Shaping a nanobody against an alphaproteobacterial lipoprotein

The binder covers a run of β-strands on the target, a lipoprotein from Alphaproteobacteria, and reaches the edge of a neighbouring helix. This surface mixes aromatic rings with polar side chains, offering both packing and hydrogen bonds. The binder is a nanobody, with three variable loops (CDR1 to CDR3) on a framework. All structures and binding outcomes here come from prediction, not measurement.

Target sequence: MNNIVKFPVVLLFVLTGCTETSPEQLKEIYSVSRLSNGSYSAMIEVRENHASQQDKFSQSAFNEICGGPAAITSRTVSAPFNKQTTYTQRTWNPAVGQLVQTASFPVNTPHVRMTYGFECS

Starting nanobody: QVQLVESGGGLVQAGGSLRLSCAASGNIDDIIVMGWYRQTPGSQRELVATIRSEESLDAGNTNYVDSVKGRFTISGDNAKNTVYLQMSSLKPEDTAVYYCNLTKLSPFGDDAIDYWGQGTQVTVSS

This is the structural model for those sequences.
């Protein structure tokens, strides 16, 4: 069974998927690792302009992973980097009565890597 | 909430020239590409020329459909947020409604959003 459905749209997934997102799925989304001192390391890549809004969703996700309150002990944000995706433009084609591709473009979108340390209570 | 205003269409004899203009206004931050498309009744809209504005519309990368290469030139004026299509050596098969397009980054996710003008008719008589 495929547990990963819609990456790289992690921000939208976290906002809209709170009812079906399990701790195991959240551990994959945040690439969670347990450290030797018993704390956790987490990492997520997000649009640069969404980084300041991400912390509240991350706090909620870490609470779910812990099964209780989580304490964020560290937070770093990388320098911006571009992710290249392809935008597929579609317009109505009256000959076939559906939306059809008219063009596609490479799209470079600035992202940052956010790294968290957290502890479960 | 982007507005695109096209102008410059009309009737012209084969071999003639026209210059289309498209002025953009509103929330026009994060533009990926602007361009010109054309459409005839009953057919899908087709890409004619694009200019990427990752740097400046004045110095952007251009792309053309093969049927217009050497005849059409897309250019931009970054200060006016305007793109132009200089059409030369016009042929009857260039007859269409020409639409301006602006594609910009969505504020959400990795998606982009398209905006379209109302279209301007170009008619090339033989």
């Amino acid at each position: 069974m495929n547990n990963i459905v819609k990456f790289p749209v992690v921000l939208l997934f976290v906002l809209t998927g709170c009812t079906e997102t399990s701790p195991e799925q959240l551990k994959e989304i945040y690439s969670v690792s347990r450290l030797s001192n018993g704390s956790y390391s987490a990492m997520i890549e997000v649009r640069e302009n969404h980084a300041s809004q991400q912390d509240k969703f991350s706090q909620s996700a870490f609470n779910e992973i812990c099964g209780g309150p989580a304490a964020i002990t560290s937070r770093t944000v990388s320098a911006p980097f571009n992710k290249q995706t392809t935008y597929t433009q579609r317009t109505w084609n009256p000959a076939v009565g559906q939306l059809v591709q008219t063009a596609s473009f490479p799209v470079n979108t600035p992202h940052v890597r956010m790294t968290y340390g957290f502890e479960c209570s | 909430q982007v507005q695109l205003v096209e102008s410059g269409g009309g009737l012209v004899q084969a071999g003639g020239s026209l210059r289309l203009s498209c002025a953009a206004s509103g929330n026009i931050d994060d533009i990926i590409v602007m361009g010109w498309y054309r459409q005839t009744p009953g057919s899908q809209r087709e890409l004619v020329a694009t200019i990427r504005s990752e740097e400046s519309l004045d110095a952007g990368n251009t792309n053309y459909v093969d049927s217009v290469k050497g005849r059409f030139t897309i250019s931009g004026d970054n200060a006016k947020n305007t793109v132009y299509l200089q059409m030369s050596s016009l042929k009857p098969e260039d007859t269409a409604v020409y639409y301006c397009n602006l594609t910009k980054l969505s504020p959400f996710g990795d998606d982009a959003i398209d905006y379209w003008g109302q279209g301007t008719q170009v008619t090339v008589s033989s």

Residues are numbered sequentially along each chain, not by an antibody scheme. Mutations are always in the binder, and each variant is compared with the parent sequence, the best design up to that point.

1. Is the Ile28Leu, Arg52Pro, Asp114Gln variant a stronger or weaker predicted binder than the parent sequence? Result: much weaker. The variant finds no reliable pose. In the parent, Asp114 hydrogen-bonds to target Tyr87 and Gln89, Arg52 grazes target Pro106, and Ile28 has no steady contact. Losing those bonds or distorting CDR2 with proline could be responsible, but the effects cannot be separated.

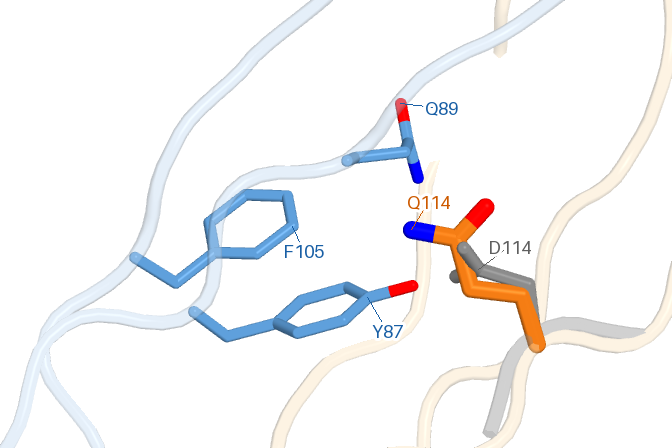
Asp114Gln, laid onto the parent's pose near target Tyr87, Gln89 and Phe105, with the old side chain gray, the new one orange and target residues blue. In every panel, a dashed line is a polar contact in that particular model; the text goes by what most predictions agree on, which may be fewer bonds.

2. Would Arg52Leu make modelled binding worse or better? Result: neither. Leucine rests against target Phe105 and Pro106, where arginine only brushed Pro106. A nonpolar side chain suits those rings, yet the extra contact brings no clear benefit.

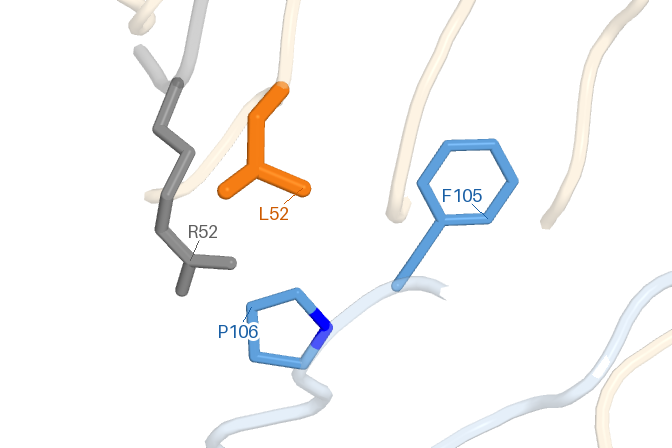
Arg52Leu beside target Phe105 and Pro106.

3. Do Thr103Ile, Pro107Trp and Asp114Asn together make the predicted association less stable? Result: no, it becomes more stable. In a shifted pose, Trp107 lies against target His50, Gln53 and Phe57 and hydrogen-bonds to Gln54, where proline offered only a backbone bond to His50. Position 103 trades target Tyr87 for Phe105, while Asn114 retains just the bond to target Gln89. The broad indole ring plausibly suits the helix surface, though this variant cannot apportion credit. All three mutations carry forward.

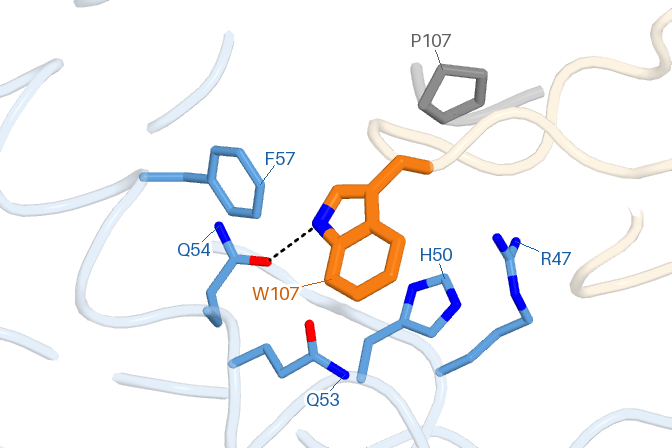
Pro107Trp, with the old binder laid onto the new pose, among target Arg47, His50, Gln53, Gln54 and Phe57.

4. What affinity change is expected for Phe108Tyr? Result: none to speak of. Phenylalanine leans on target Phe57, whereas tyrosine finds no lasting partner. That contact seems to matter little in this pose.

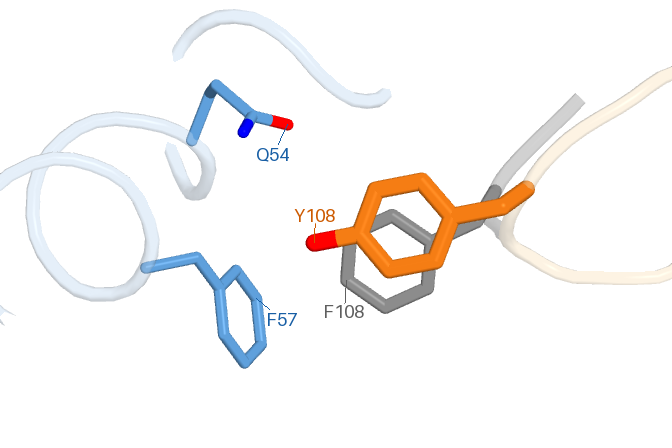
Phe108Tyr near target Gln54 and Phe57.

5. True or false: with Arg52Asn and Gly109Asn, the model binds less well than the parent sequence. Result: false; it is predicted to bind just as well. The shorter Asn52 gives up arginine's hydrogen bond to the backbone of target Pro106. Position 109 still bonds to target Arg47 through its own backbone, which needs no particular side chain.

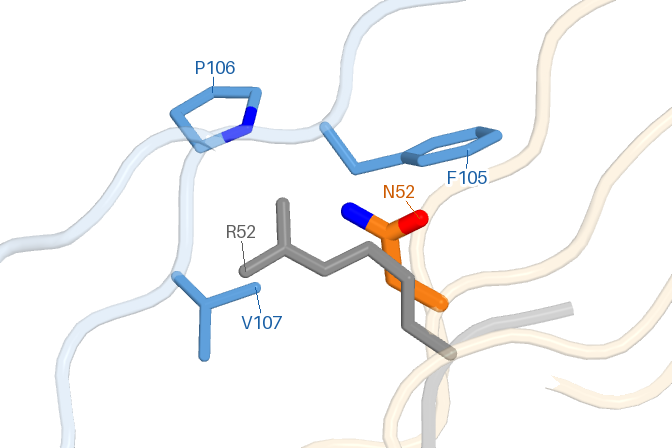
Arg52Asn near target Phe105, Pro106 and Val107.

6. Is the pair Val33Ile and Arg52Lys positive, negative or null for predicted affinity? Result: null, most likely. Both swaps preserve the chemistry. Isoleucine meets target Phe105 as valine does, and lysine donates the same hydrogen bond to the Pro106 backbone.

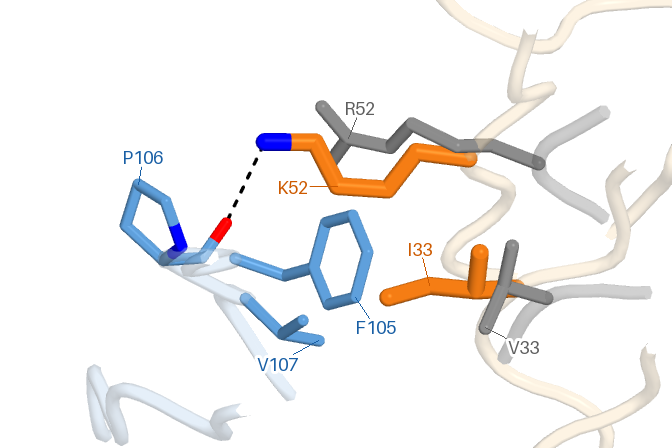
Arg52Lys and Val33Ile by target Phe105, Pro106 and Val107.

7. Does Leu105Pro give a stronger or weaker modelled binder? Result: neither; it is equivalent. Proline keeps leucine's contact with target Arg47 and exchanges Tyr87 for His50. Nearby, binder Phe108 gains target Tyr30 and Asp110 gains target Thr85, but Ser106 and Asp110 lose their bonds to Arg47. The gains and losses may cancel.

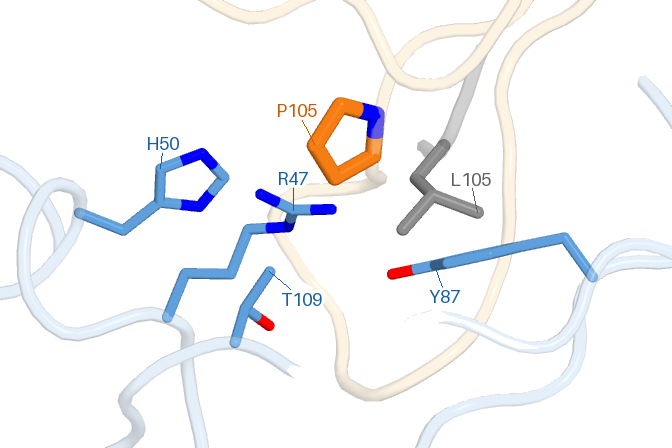
Leu105Pro among target Arg47, His50, Tyr87 and Thr109.

8. Would combining Leu105Pro with Phe108Tyr make predicted binding worse or better? Result: better. The pose shifts, with Pro105 again on target Arg47 and His50. Tyr108 now nestles among target Leu26, Ile29, Tyr30 and Phe57, and hydrogen-bonds to the Phe57 backbone. Neither mutation helps alone, so proline probably shapes the loop to deliver the tyrosine to this hydrophobic patch. Both join the parent sequence.

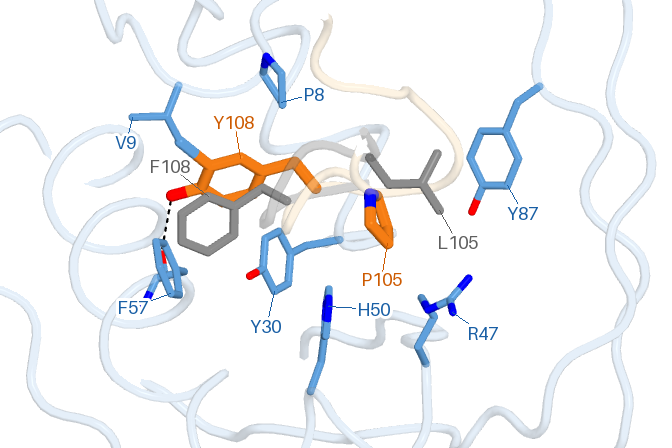
Phe108Tyr and Leu105Pro with target Tyr30, Arg47, His50, Phe57 and Tyr87.

9. Do Asp30Ser and Gly109Ser destabilize the modelled complex? Result: yes, severely. No dependable pose emerges. The parent's Asp30 forms a salt bridge with target Arg47 and hydrogen bonds to Asn49 and His50, a network that short, uncharged serine is unlikely to sustain. Gly109 only skims target Ile29 and Ile44, but its flexibility may matter too.

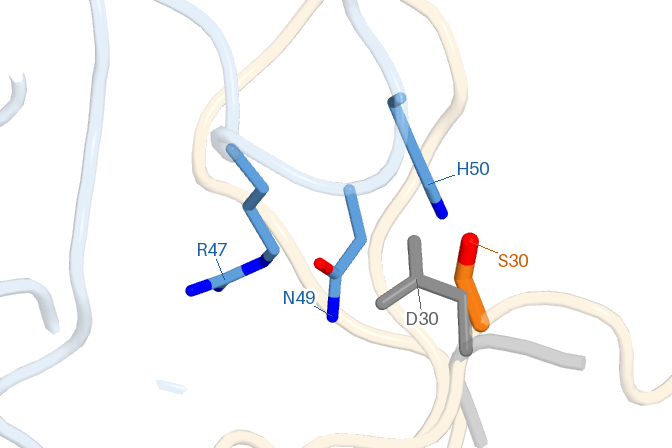
Asp30Ser facing target Arg47, Asn49 and His50.

10. How is affinity expected to change with Asn114Met? Result: hardly at all. Methionine replaces the hydrogen bond to target Gln89 with packing against the same residue, apparently an even trade.

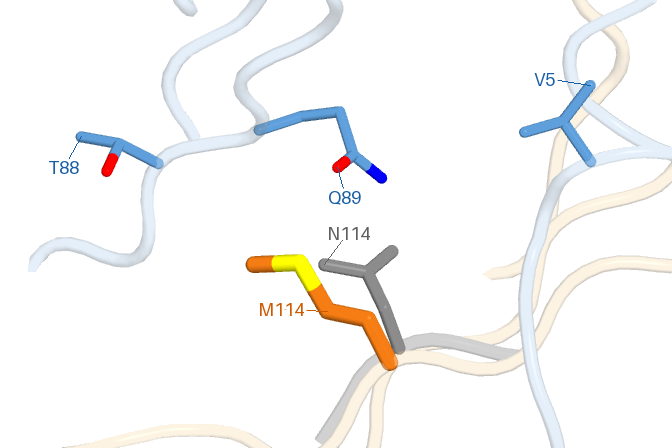
Asn114Met near target Thr88 and Gln89.

11. True or false: Arg52Tyr weakens predicted binding. Result: false; it holds about level. The ring settles on target Phe105 and Pro106 in place of arginine's bond to the Pro106 backbone. Position 52 seems to accept quite different side chains without rewarding them.

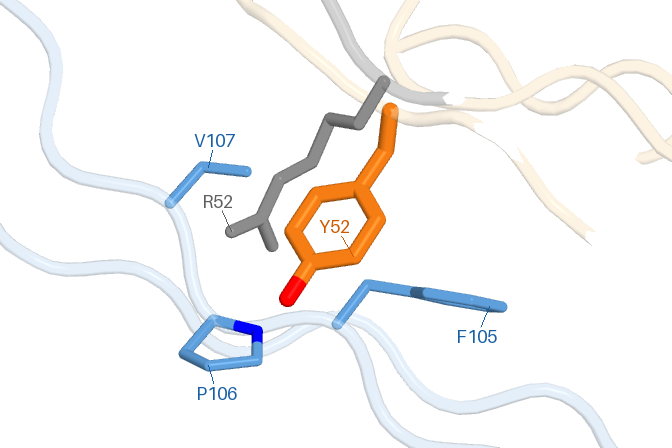
Arg52Tyr alongside target Phe105, Pro106 and Val107.

12. How do Ile32Val, Tyr108Phe and Tyr115Glu rate for modelled affinity: positive, negative or null? Result: negative, most likely. The pose moves, and Phe108, lacking the hydroxyl, loses the bond to target Phe57 and sits against Phe13, Ile29 and Ile44. Val32 keeps target Tyr87 and adds Val107, while position 115 has no steady contact either way. The missing hydroxyl is a plausible cause, but it is not isolated here.

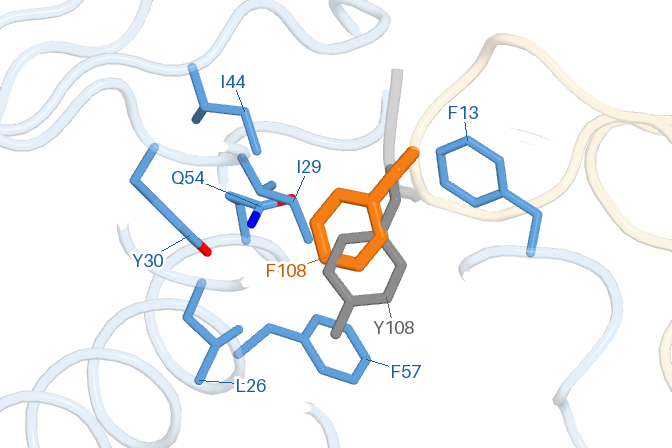
Tyr108Phe among target Phe13, Leu26, Ile29, Tyr30, Ile44 and Phe57.

13. Is the Tyr115Pro variant predicted to bind more strongly or more weakly? Result: far more weakly. It yields no trustworthy pose. Tyr115 has no steady target partner, so contacts do not explain this. Proline may disrupt the backbone at the base of CDR3, between the contacting residues Asn114 and Trp116.

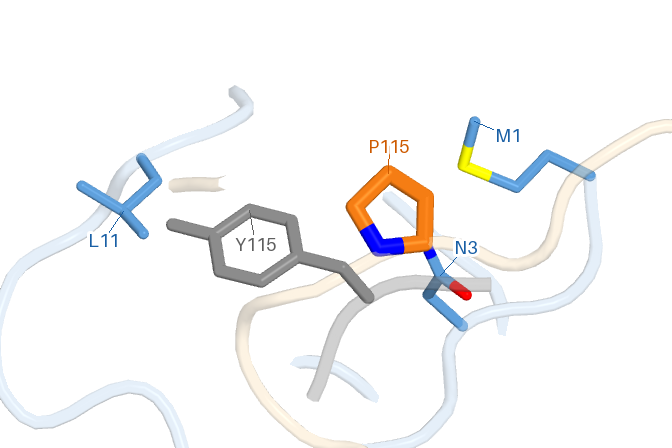
Tyr115Pro, laid onto the parent's pose, with target Met1, Asn3 and Leu11.

14. Would Tyr108Trp with Asn114Tyr worsen or improve predicted binding? Result: worsen it greatly. In an altered pose, Trp108 keeps target Ile29 and Tyr30 but leaves Leu26 and Phe57 for Pro8, Val10 and Ile44. Tyr114 packs against target Thr88 and Gln89, bonding to the Thr88 backbone instead of Gln89. Either larger ring could be pushing the loop out of place.

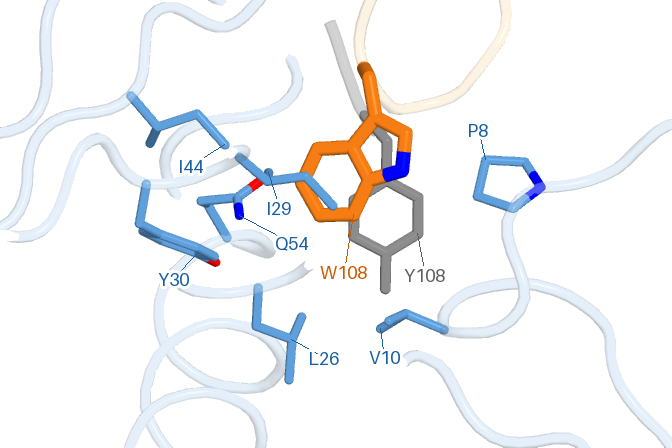
Tyr108Trp among target Pro8, Val10, Leu26, Ile29, Tyr30 and Ile44.

15. Does Trp107Pro make the computed association less stable? Result: yes. Proline preserves the backbone bond to target Gln54 and the contact with Phe57, but no longer packs against His50, Gln53 or Gln54. This lone reversion shows that tryptophan contributes in this parent, probably by covering more of the helix.

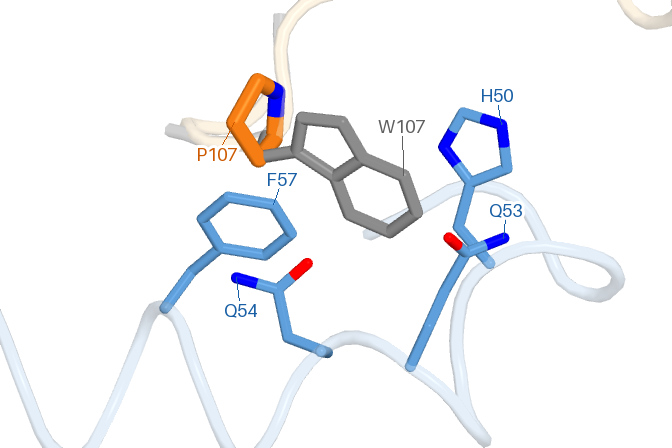
Trp107Pro against target His50, Gln53, Gln54 and Phe57.

16. What affinity change is expected from Tyr108His, Asp111Phe and Ala112Val? Result: a decrease. The pose shifts, and the smaller, more polar His108 retains only Ile29 of the target's hydrophobic patch. Phe111 forfeits aspartate's salt bridge to target Lys6, while Val112 stays on target Tyr87. Either loss could contribute.

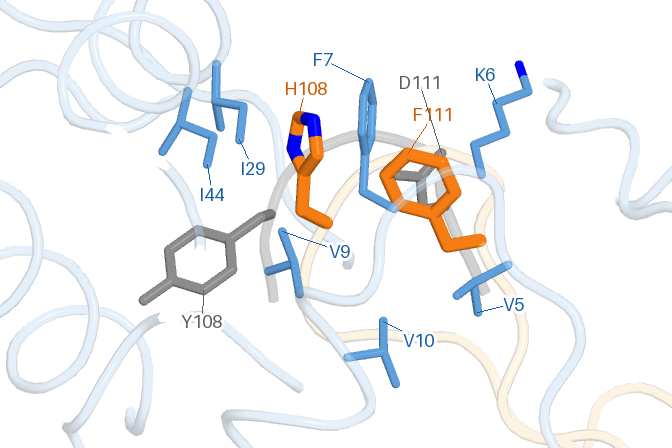
Tyr108His and Asp111Phe with target Lys6, Val10, Ile29 and Ile44.

17. True or false: with Ser106Gly, modelled binding falls below that of the parent sequence. Result: false; it improves. Serine hardly reaches target His50, whereas glycine bonds to it through the backbone. As the pose adjusts, binder Ile103 gains target Gln89 and Pro105 gains Tyr87, although salt bridges from binder Glu54 and Asp110 disappear. Glycine's flexibility may let the loop settle closer. The mutation is kept.

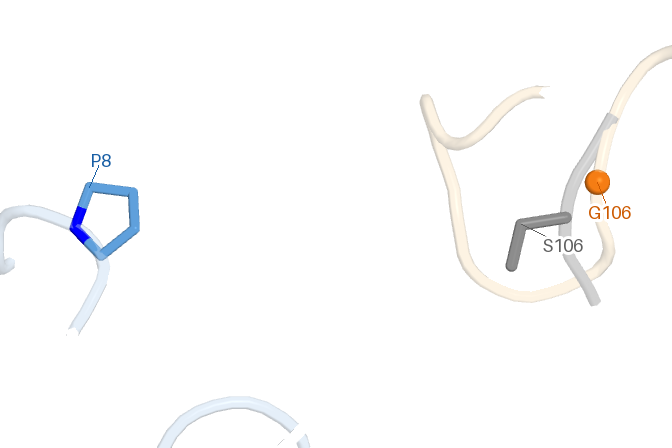
Ser106Gly, shown with target Pro8.

The best design overall carries Thr103Ile, Leu105Pro, Ser106Gly, Pro107Trp, Phe108Tyr and Asp114Asn, all in CDR3. It is predicted to bind far better than the starting nanobody, with a confidently modelled interface.

Final nanobody: QVQLVESGGGLVQAGGSLRLSCAASGNIDDIIVMGWYRQTPGSQRELVATIRSEESLDAGNTNYVDSVKGRFTISGDNAKNTVYLQMSSLKPEDTAVYYCNLIKPGWYGDDAINYWGQGTQVTVSS

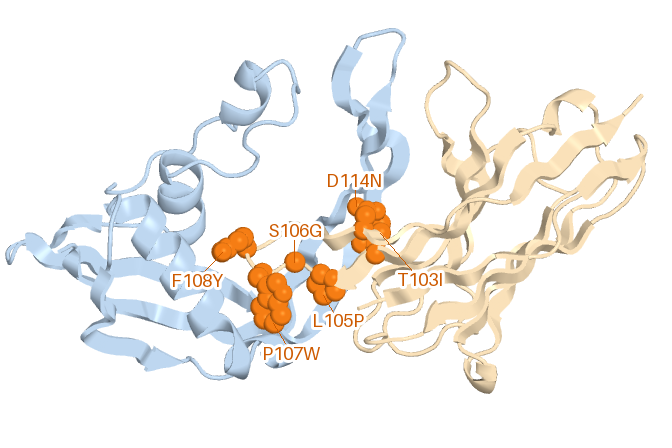
The final complex, with the target pale blue, the binder pale orange and side chains that differ from the start as orange spheres.

Against this target, the predictions favor a CDR3 that presents two aromatic side chains to the helices. Binder Trp107 supplies a broad ring across target His50, Gln53, Gln54 and Phe57. Tyr108 packs against target Leu26, Ile29, Tyr30 and Phe57 while adding a hydrogen bond. Rigid Pro105 and flexible Gly106 appear to position the pair, and acidic Asp30 complements target Arg47.

On the target's strands, the models place the binder's nonpolar Ile32 and Ala112 on Tyr87, and Val33 and Ile103 on Phe105. Binder Gln44 hydrogen-bonds to target Thr91 and Asn93, while Trp116 rests on Gln89 and Thr91. Position 114 accepts asparagine or methionine against target Gln89, and position 52 tolerates many side chains.

The predictions argue against proline at binder position 107 or 115. Replacing Tyr108, removing the charge at 30 or 111, and introducing proline at 52 or tyrosine at 114 also look risky, though those setbacks all come from variants with several mutations.